Fitting a helical minibinder to an aromatic, charged surface

How does a small helical protein grip a surface where exposed aromatic rings lie among arginines and lysine? Rings invite close nonpolar packing, while charged groups need water or polar partners, and a binder must accommodate both. The target here is a cold shock domain-containing protein from an Actinomycetes bacterium. All structures and outcomes come from a prediction model and may differ from real binding.

Target sequence: MKGVMLWFDEAKDYGFILTEDEERLYVNRDGFVDGAPVGRCARLPVRLMVAERDGRRMATEVSLVSEEPHGRARRRSTAIRASWR

Starting binder, with 77 residues: SLAEEFERVGERFRRRGVDDEIEMMNSLTALFERYTRRVGEEEEDRIEDAEDRAMEIMHRIIERFRRELAARRAQQQ

This is the structural model for those sequences.
Amino acid sequence: MKGVMLWFDEAKDYGFILTEDEERLYVNRDGFVDGAPVGRCARLPVRLMVAERDGRRMATEVSLVSEEPHGRARRRSTAIRASWR
Amino acid sequence: SLAEEFERVGERFRRRGVDDEIEMMNSLTALFERYTRRVGEEEEDRIEDAEDRAMEIMHRIIERFRRELAARRAQQQ
């Protein structure tokens, strides 16, 4: 499923994701496939799975979705905010 | 004020004796989301400052709650 980062605490290794269904999900460092985000991550698009642990839904298998900015003009389009950082 | 809104959420969990820190974080995150969305709708160029301010306040409240919870658990053992 799709979502965006809300915040992540690099020192404590936890944070929250907002899913496309408007659900807030806890995530820790172990929930990321290729490592947790470094630095400002709010609104960065992600793909994720939902896991249930002791009746609590959490984010798992989270990967950051990023466009390669290589060789492209800077985006100004009003229609593209959903795909940007 | 924004800080007072976050403090009221934290105080609610403390008053109820809830020891589920993830549930407390979720409630603070709901306020974070609501505040930053409102700022983004009204003044888009201020959203990053709003996120930074909200995160600072929220993290202070979370860390205080975690310290108090750890102290309470130590006294009960």

In the starting model, the binder's second helix lies across target strand residues that include L6, W7, Y14, F16 and R24. Its third helix covers target W7 and reaches the target's K12, R40 and R43. Every edit is to the binder, and each trial is compared with the best design so far, called the reference.

Does H59M give the binder better predicted affinity than the starting design has? H59, in the third helix, rests against target W7. Yes, the model expects better affinity, and this variant becomes the reference. Methionine keeps that contact and adds the target's D9, K12 and Y14, while binder M55 also reaches D9. A flexible, nonpolar chain may settle beside the tryptophan more comfortably than a rigid, polar ring.

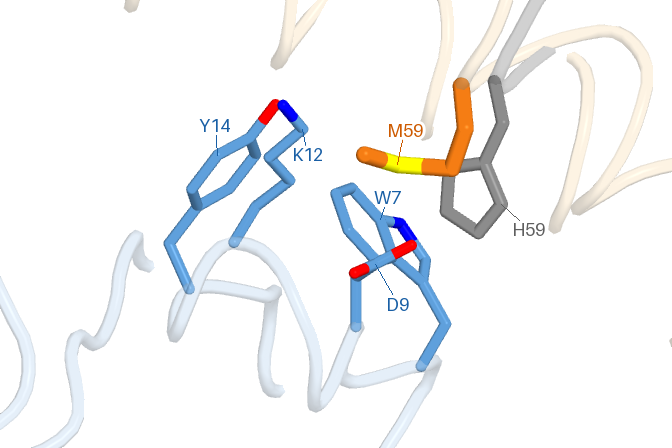
H59M beside target W7, D9, K12 and Y14, with the old side chain gray, the new one orange and target residues blue. Only one of the repeated predictions is pictured each time, with dashes for its possible hydrogen bonds; the text goes by what most predictions agree on, which may be fewer bonds.

Would M25A likely compromise the binder's hold? M25, in the second helix, lies against the target's Y14, F16 and Y26. Unlikely; the hold is predicted to tighten, and M25A joins the reference. Alanine retains target Y14 and F16. Binder E21 and I22 now pack against Y14 too, with E21 adding a hydrogen bond, although binder M59 loses touch with that ring. Removing bulk probably lets the start of this helix nestle against the tyrosine.

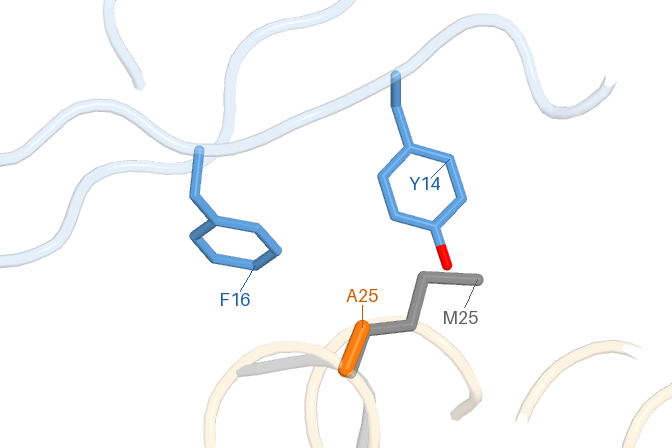
M25A near target Y14 and F16, with the old binder superimposed on the new pose.

If we introduce E48D, should we expect the binder to improve? E48, in the third helix, meets target R40 through packing and a backbone hydrogen bond. No, expect no meaningful change, so the reference stands. Aspartate keeps both interactions and forms salt bridges with target R40 and R43. These may add little because binder E51 already pairs with both arginines.

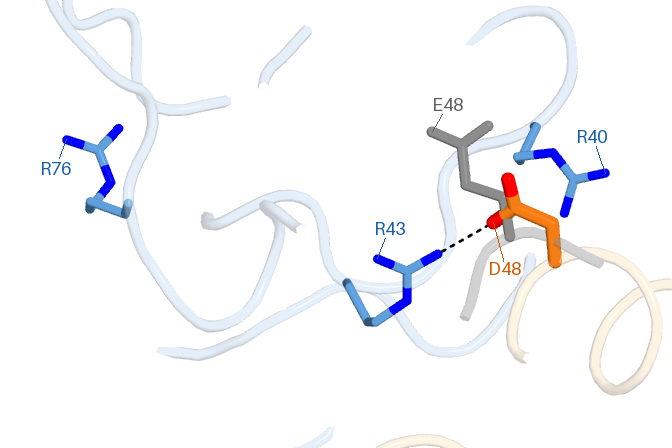
E48D with target R40, R43 and R76.

Does E44Q make the binder bind better in the model? E44, in the third helix, touches target S77 and hydrogen-bonds to the backbone of target T78. No, predicted binding stays about the same, and E44 remains. Glutamine makes no lasting contact, which suggests that these links near the target's C-terminus contribute little.

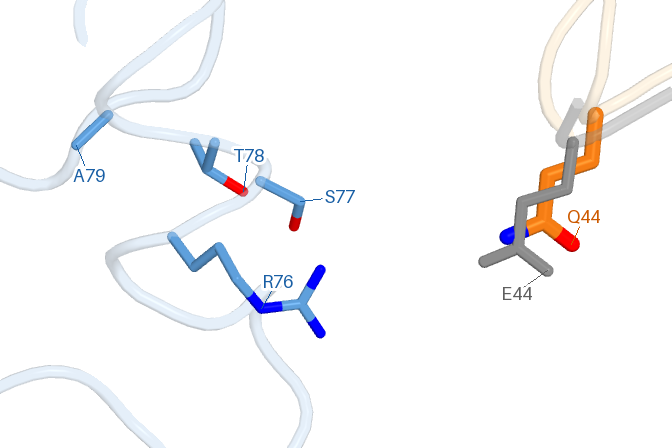
E44Q near target R76, S77, T78 and A79.

Would a variant with E23R, N26D and I62V be preferred over the reference? In the second helix, E23 forms a salt bridge with target R56, while N26 lies on target F16 and hydrogen-bonds to target R24. In the third, I62 touches target K12. No; neither is predicted to bind better, and the edits are set aside. The new arginine only grazes R56, aspartate keeps F16 and forms a salt bridge with R24, and valine still meets K12. One gained charge pair may offset one lost, but the effects cannot be separated.

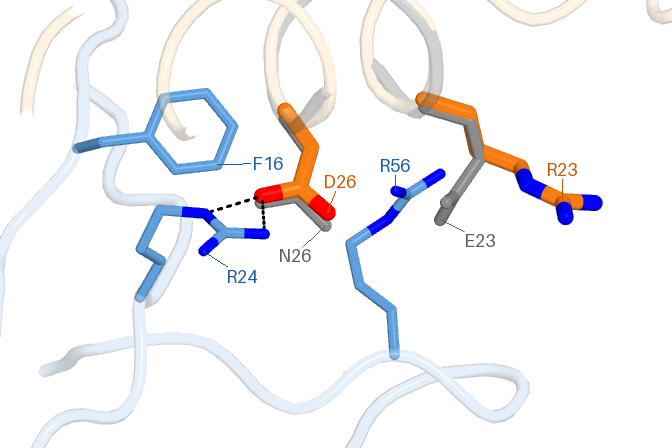
N26D and E23R with target F16, R24 and R56.

Does I62W give better predicted affinity than the reference has? The isoleucine it replaces leans on target K12. No, predicted affinity is much poorer, and I62 stays. Tryptophan touches K12 and both packs against and hydrogen-bonds to target Y14, but binder E21 and I22 lose their packing on that tyrosine. The large ring seems to win its contacts at the second helix's expense.

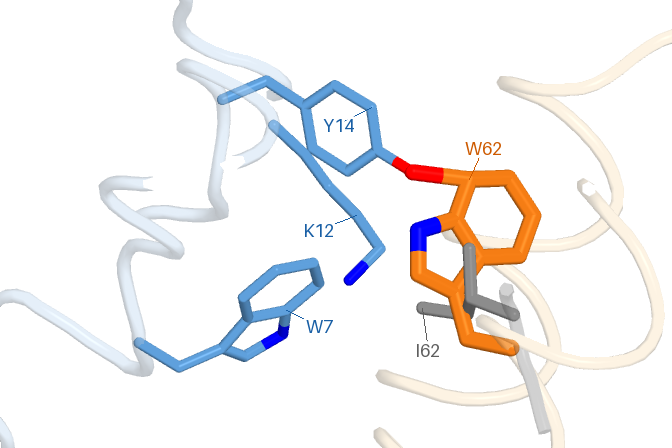
I62W with target W7, K12 and Y14.

Would R37P, E51Q and M58I together likely compromise the hold? R37, in the second helix, has no steady partner on the target. In the third helix, E51 forms salt bridges with target R40 and R43 and touches A42, while M58 rests on target W7. Yes, the hold is predicted to weaken greatly, and the reference is kept. Glutamine loses both salt bridges, isoleucine leaves W7, and proline makes no steady contact. Binder I47 also parts from target R43, and binder E48 loses its hydrogen bond to R40. Lost charge, lost packing and a proline that may distort the helix are all plausible causes.

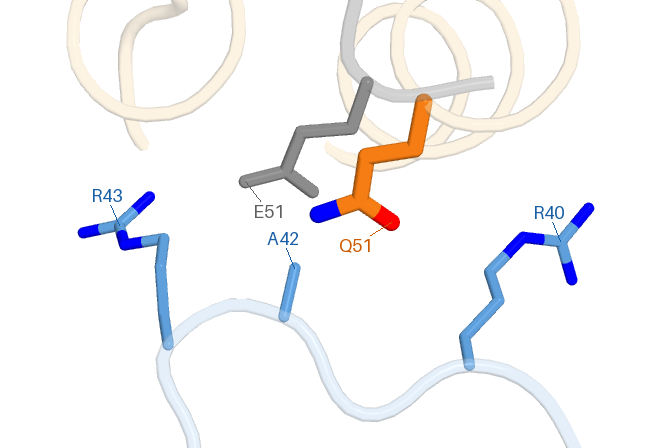
E51Q with target R40, A42 and R43.

If we introduce E21V, R37Y and M58V, should we expect improvement? E21, early in the second helix, packs against and hydrogen-bonds to target Y14; R37 has no steady contact, and M58 lies on target W7. No, expect a steep decline, so none is kept. The model cannot place this variant with confidence, so its contacts are unknown. Valine cannot make the glutamate's hydrogen bond and has less reach than methionine, but this trial cannot apportion the blame.

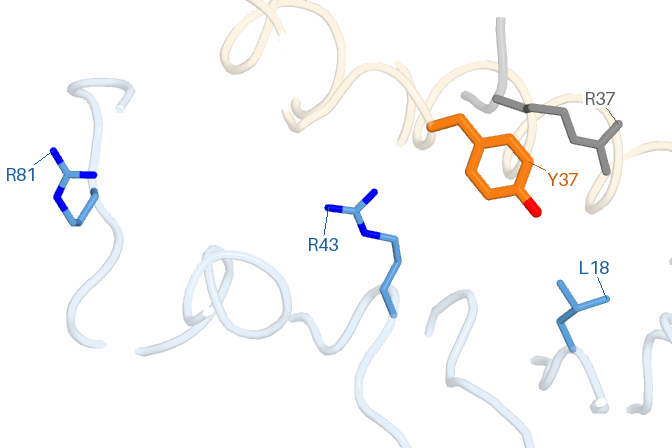
R37Y with target L18, R43 and R81.

Does E63A improve predicted binding? E63, in the third helix, forms a salt bridge with target K12. No, binding is expected to stay about the same, and the reference is unchanged. Alanine scarcely reaches the lysine. The salt bridge appears dispensable, perhaps because water competes well for both charges.

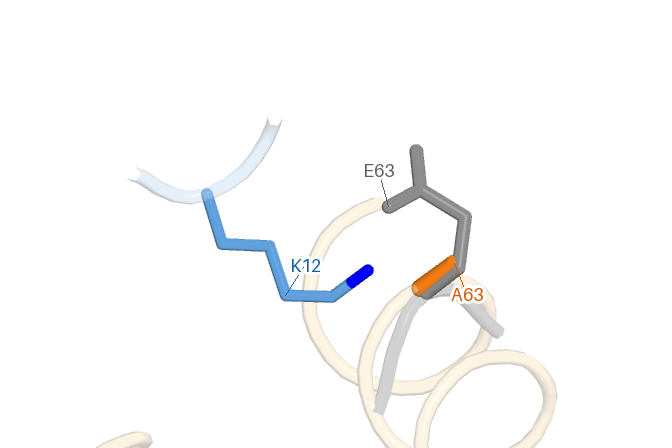
E63A beside target K12.

Would a variant with E21M, I22S and E48Q be preferred for engaging the target? E21 holds target Y14, its neighbor I22 packs against target Y14, Y26 and R56, and E48 meets target R40. No, the reference is predicted to bind far better and stays. The variant has no reliable modelled position. It gives up two acids and a nonpolar side chain at once, and any of these losses could matter.

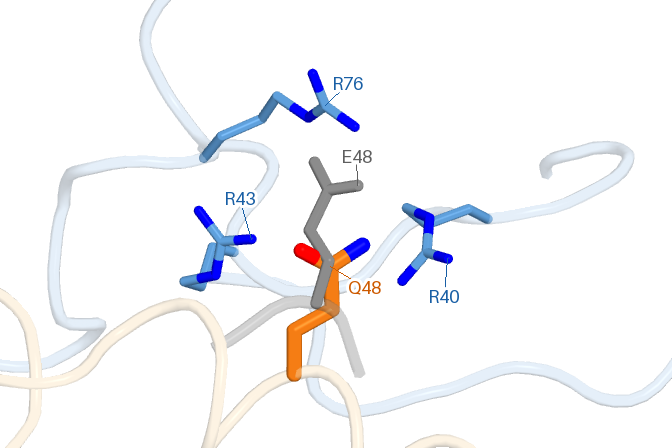
E48Q near target R40, R43 and R76, with the variant superimposed on the earlier design's pose.

Does A25G give the binder better predicted affinity? A25 sits against target Y14 and F16. No, affinity is predicted to be about equal, and alanine is retained. Glycine just brushes F16. Since both small residues fare similarly and alanine beats methionine, leaving room seems to matter more here than making contact.

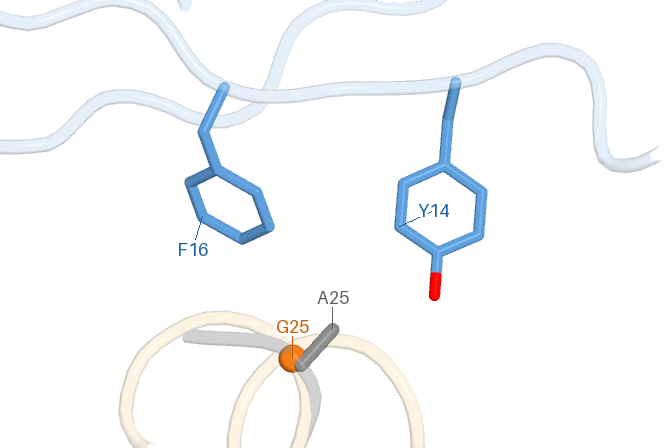
A25G with target Y14 and F16.

Would M59G likely compromise the hold? In the reference, M59 touches target W7, D9 and K12. Unlikely; the predicted hold stays about the same, and M59 remains. Glycine makes only a glancing contact with K12, and binder E63 loses its salt bridge to that lysine. The contacts do not explain this tolerance. The earlier gain from H59M may owe more to removing histidine than to methionine's packing.

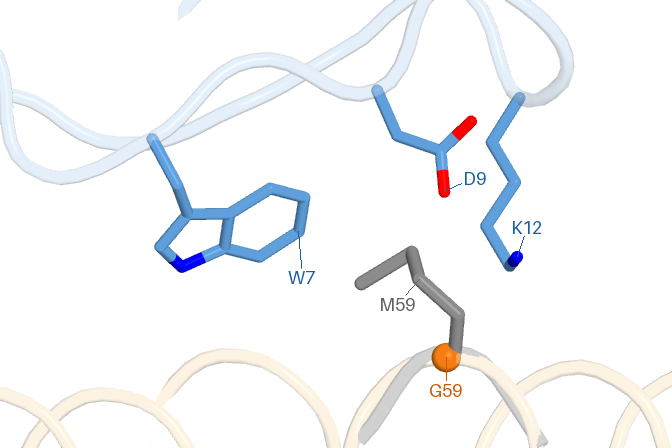
M59G with target W7, D9 and K12.

If we introduce R37T, should we expect the binder to improve? R37 has no lasting contact with the target. No, expect no meaningful change, and the edit is dropped. Threonine finds no steady partner either, so the arginine itself appears unnecessary.

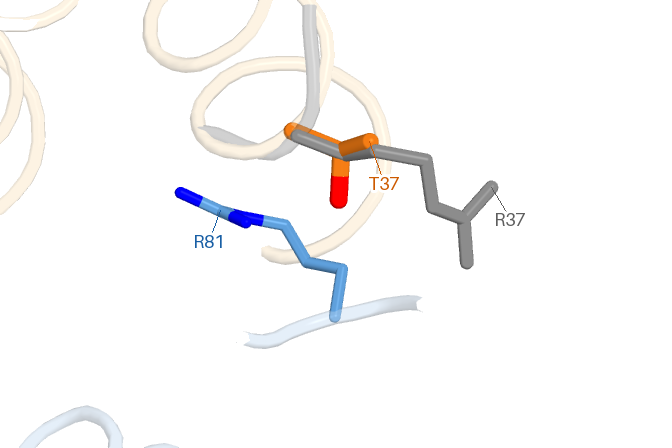
R37T with target R81.

Does I47L make the binder bind better in the model? I47, in the third helix, packs against target R43. No, predicted binding stays about the same, and the reference stands. Leucine makes the same contact, so either nonpolar shape seems to suit this spot beside the arginine.

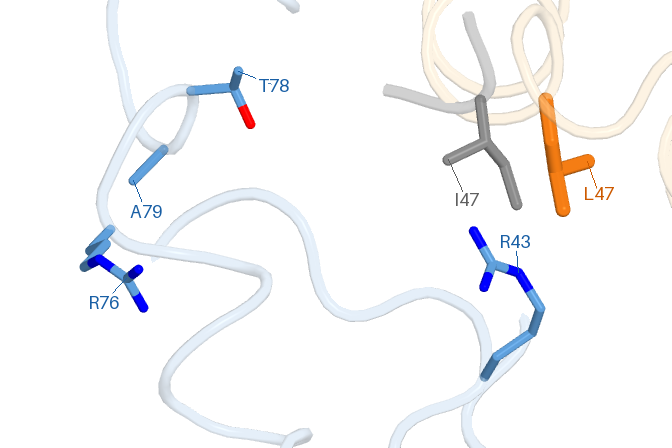
I47L with target R43, R76, T78 and A79.

Would the E21L variant be preferred over the reference? E21 supplies both packing and a hydrogen bond to target Y14. No, the reference is predicted to bind far better, and E21 stays. The model finds no trustworthy placement for the variant. This single edit shows that replacing E21 can be enough for a large predicted loss. Valine, methionine and leucine all lack its carboxylate, and every variant carrying one fares badly, which suggests that the polar link to Y14 helps position the helix.

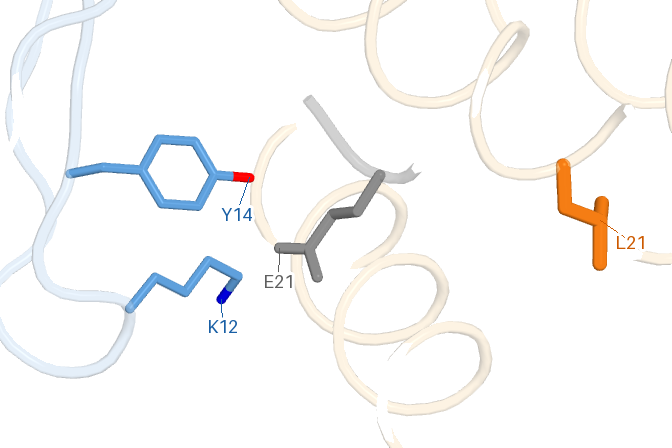
E21L near target K12 and Y14, with the variant superimposed on the earlier design's pose.

Do N26Q, I47L and E63D together give better predicted affinity? N26 touches target F16 and hydrogen-bonds to target R24, I47 meets target R43, and E63 pairs with target K12. Yes, the model expects better affinity, and all three enter the reference. Glutamine keeps F16 and hydrogen-bonds to the backbone of R24, while leucine and aspartate preserve their predecessors' contacts. Binder T29 loses packing on target L6 and R24, and binder R66 leaves K12. A bond to the target's backbone may steady the helix, but although I47L alone changes little, no trial isolates the source of the gain.

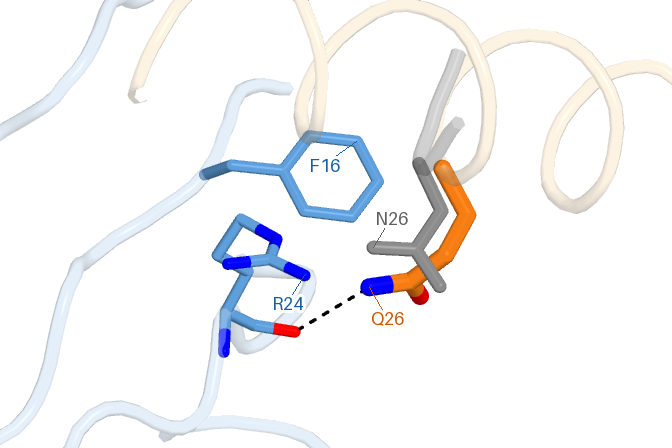
N26Q with target F16 and R24.

Would I22F, E56D and M59H likely compromise the hold? I22 lies against target Y14, Y26 and R56; E56, in the third helix, has no steady contact; and M59 touches target W7, D9 and K12. Yes, a weaker hold is predicted, and the edits are discarded. Phenylalanine trades Y14 for target F16, aspartate finds no partner, and histidine keeps W7 and D9 while hydrogen-bonding to K12. Binder E23 loses its salt bridge to target R56, and binder E48 leaves target R40. The bulkier ring may shift the helix, though restoring histidine could also contribute.

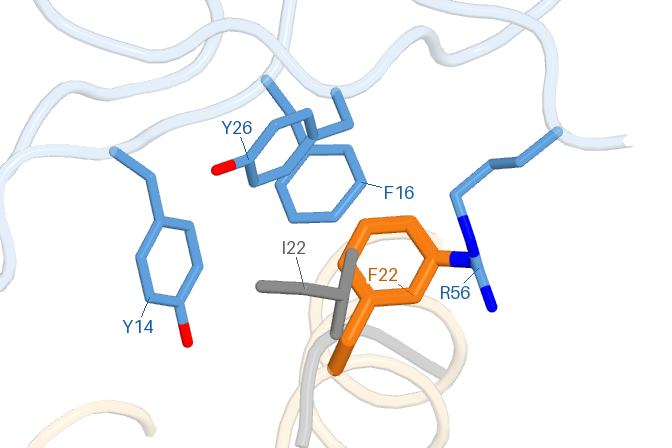
I22F with target Y14, F16, Y26 and R56.

If we introduce I22F, D52Q and D63W, should we expect improvement? I22 packs against target Y14, Y26 and R56, while D52 and D63, in the third helix, form salt bridges with target R40 and K12 respectively. No, expect a large decline, and the reference stays. Phenylalanine keeps only Y26 and R56, glutamine has no steady contact, and tryptophan merely rests against K12. Binder E21 loses target Y14 entirely, and binder E23 again loses its salt bridge. Both I22F variants disturb these neighborhoods, which casts suspicion on the larger ring without clearing the other edits.

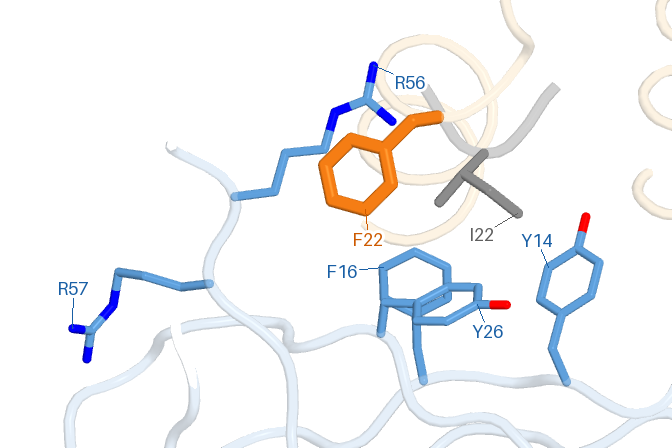
I22F with target Y14, F16, Y26, R56 and R57.

The best design overall carries M25A, N26Q, I47L, H59M and E63D. It is predicted to bind far better than the starting design, and its interface is modelled with confidence.

Final binder: SLAEEFERVGERFRRRGVDDEIEMAQSLTALFERYTRRVGEEEEDRLEDAEDRAMEIMMRIIDRFRRELAARRAQQQ

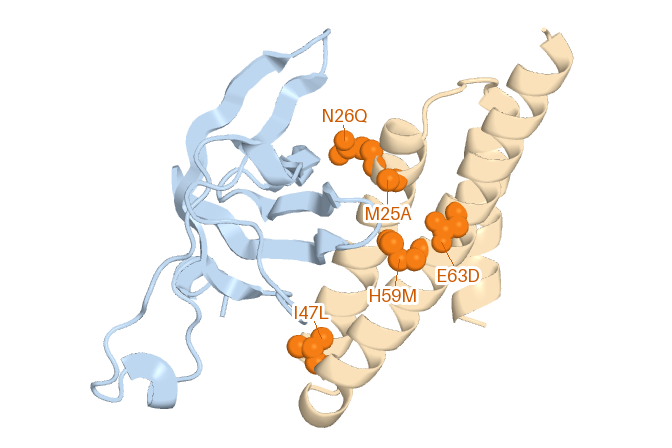
The whole final complex, with the target pale blue, the binder pale orange and side chains that differ from the start as orange spheres.

What does this target want from a binder? Around target Y14 and F16, the predictions favor glutamate at binder position 21, a moderate nonpolar side chain such as isoleucine at 22, and a small residue at 25. Glutamine at 26 fits the best model, reaching the backbone of target R24 while binder E33 pairs with its side chain. Target W7 is covered by binder F32, M55, M58 and M59 and hydrogen-bonds to binder T29, although position 59 tolerates glycine. Acids at binder positions 51 and 52 face target R40, with E51 also reaching R43; both are best kept, though neither is tested alone. Binder positions 44, 47 and 63 appear more forgiving.

The predictions argue against nonpolar replacements for binder E21, methionine at 25, histidine at 59 and tryptophan at 62, and less firmly against phenylalanine at 22 and proline at 37. They favor preserving the second helix's fit against target Y14 over simply adding contacts or salt bridges.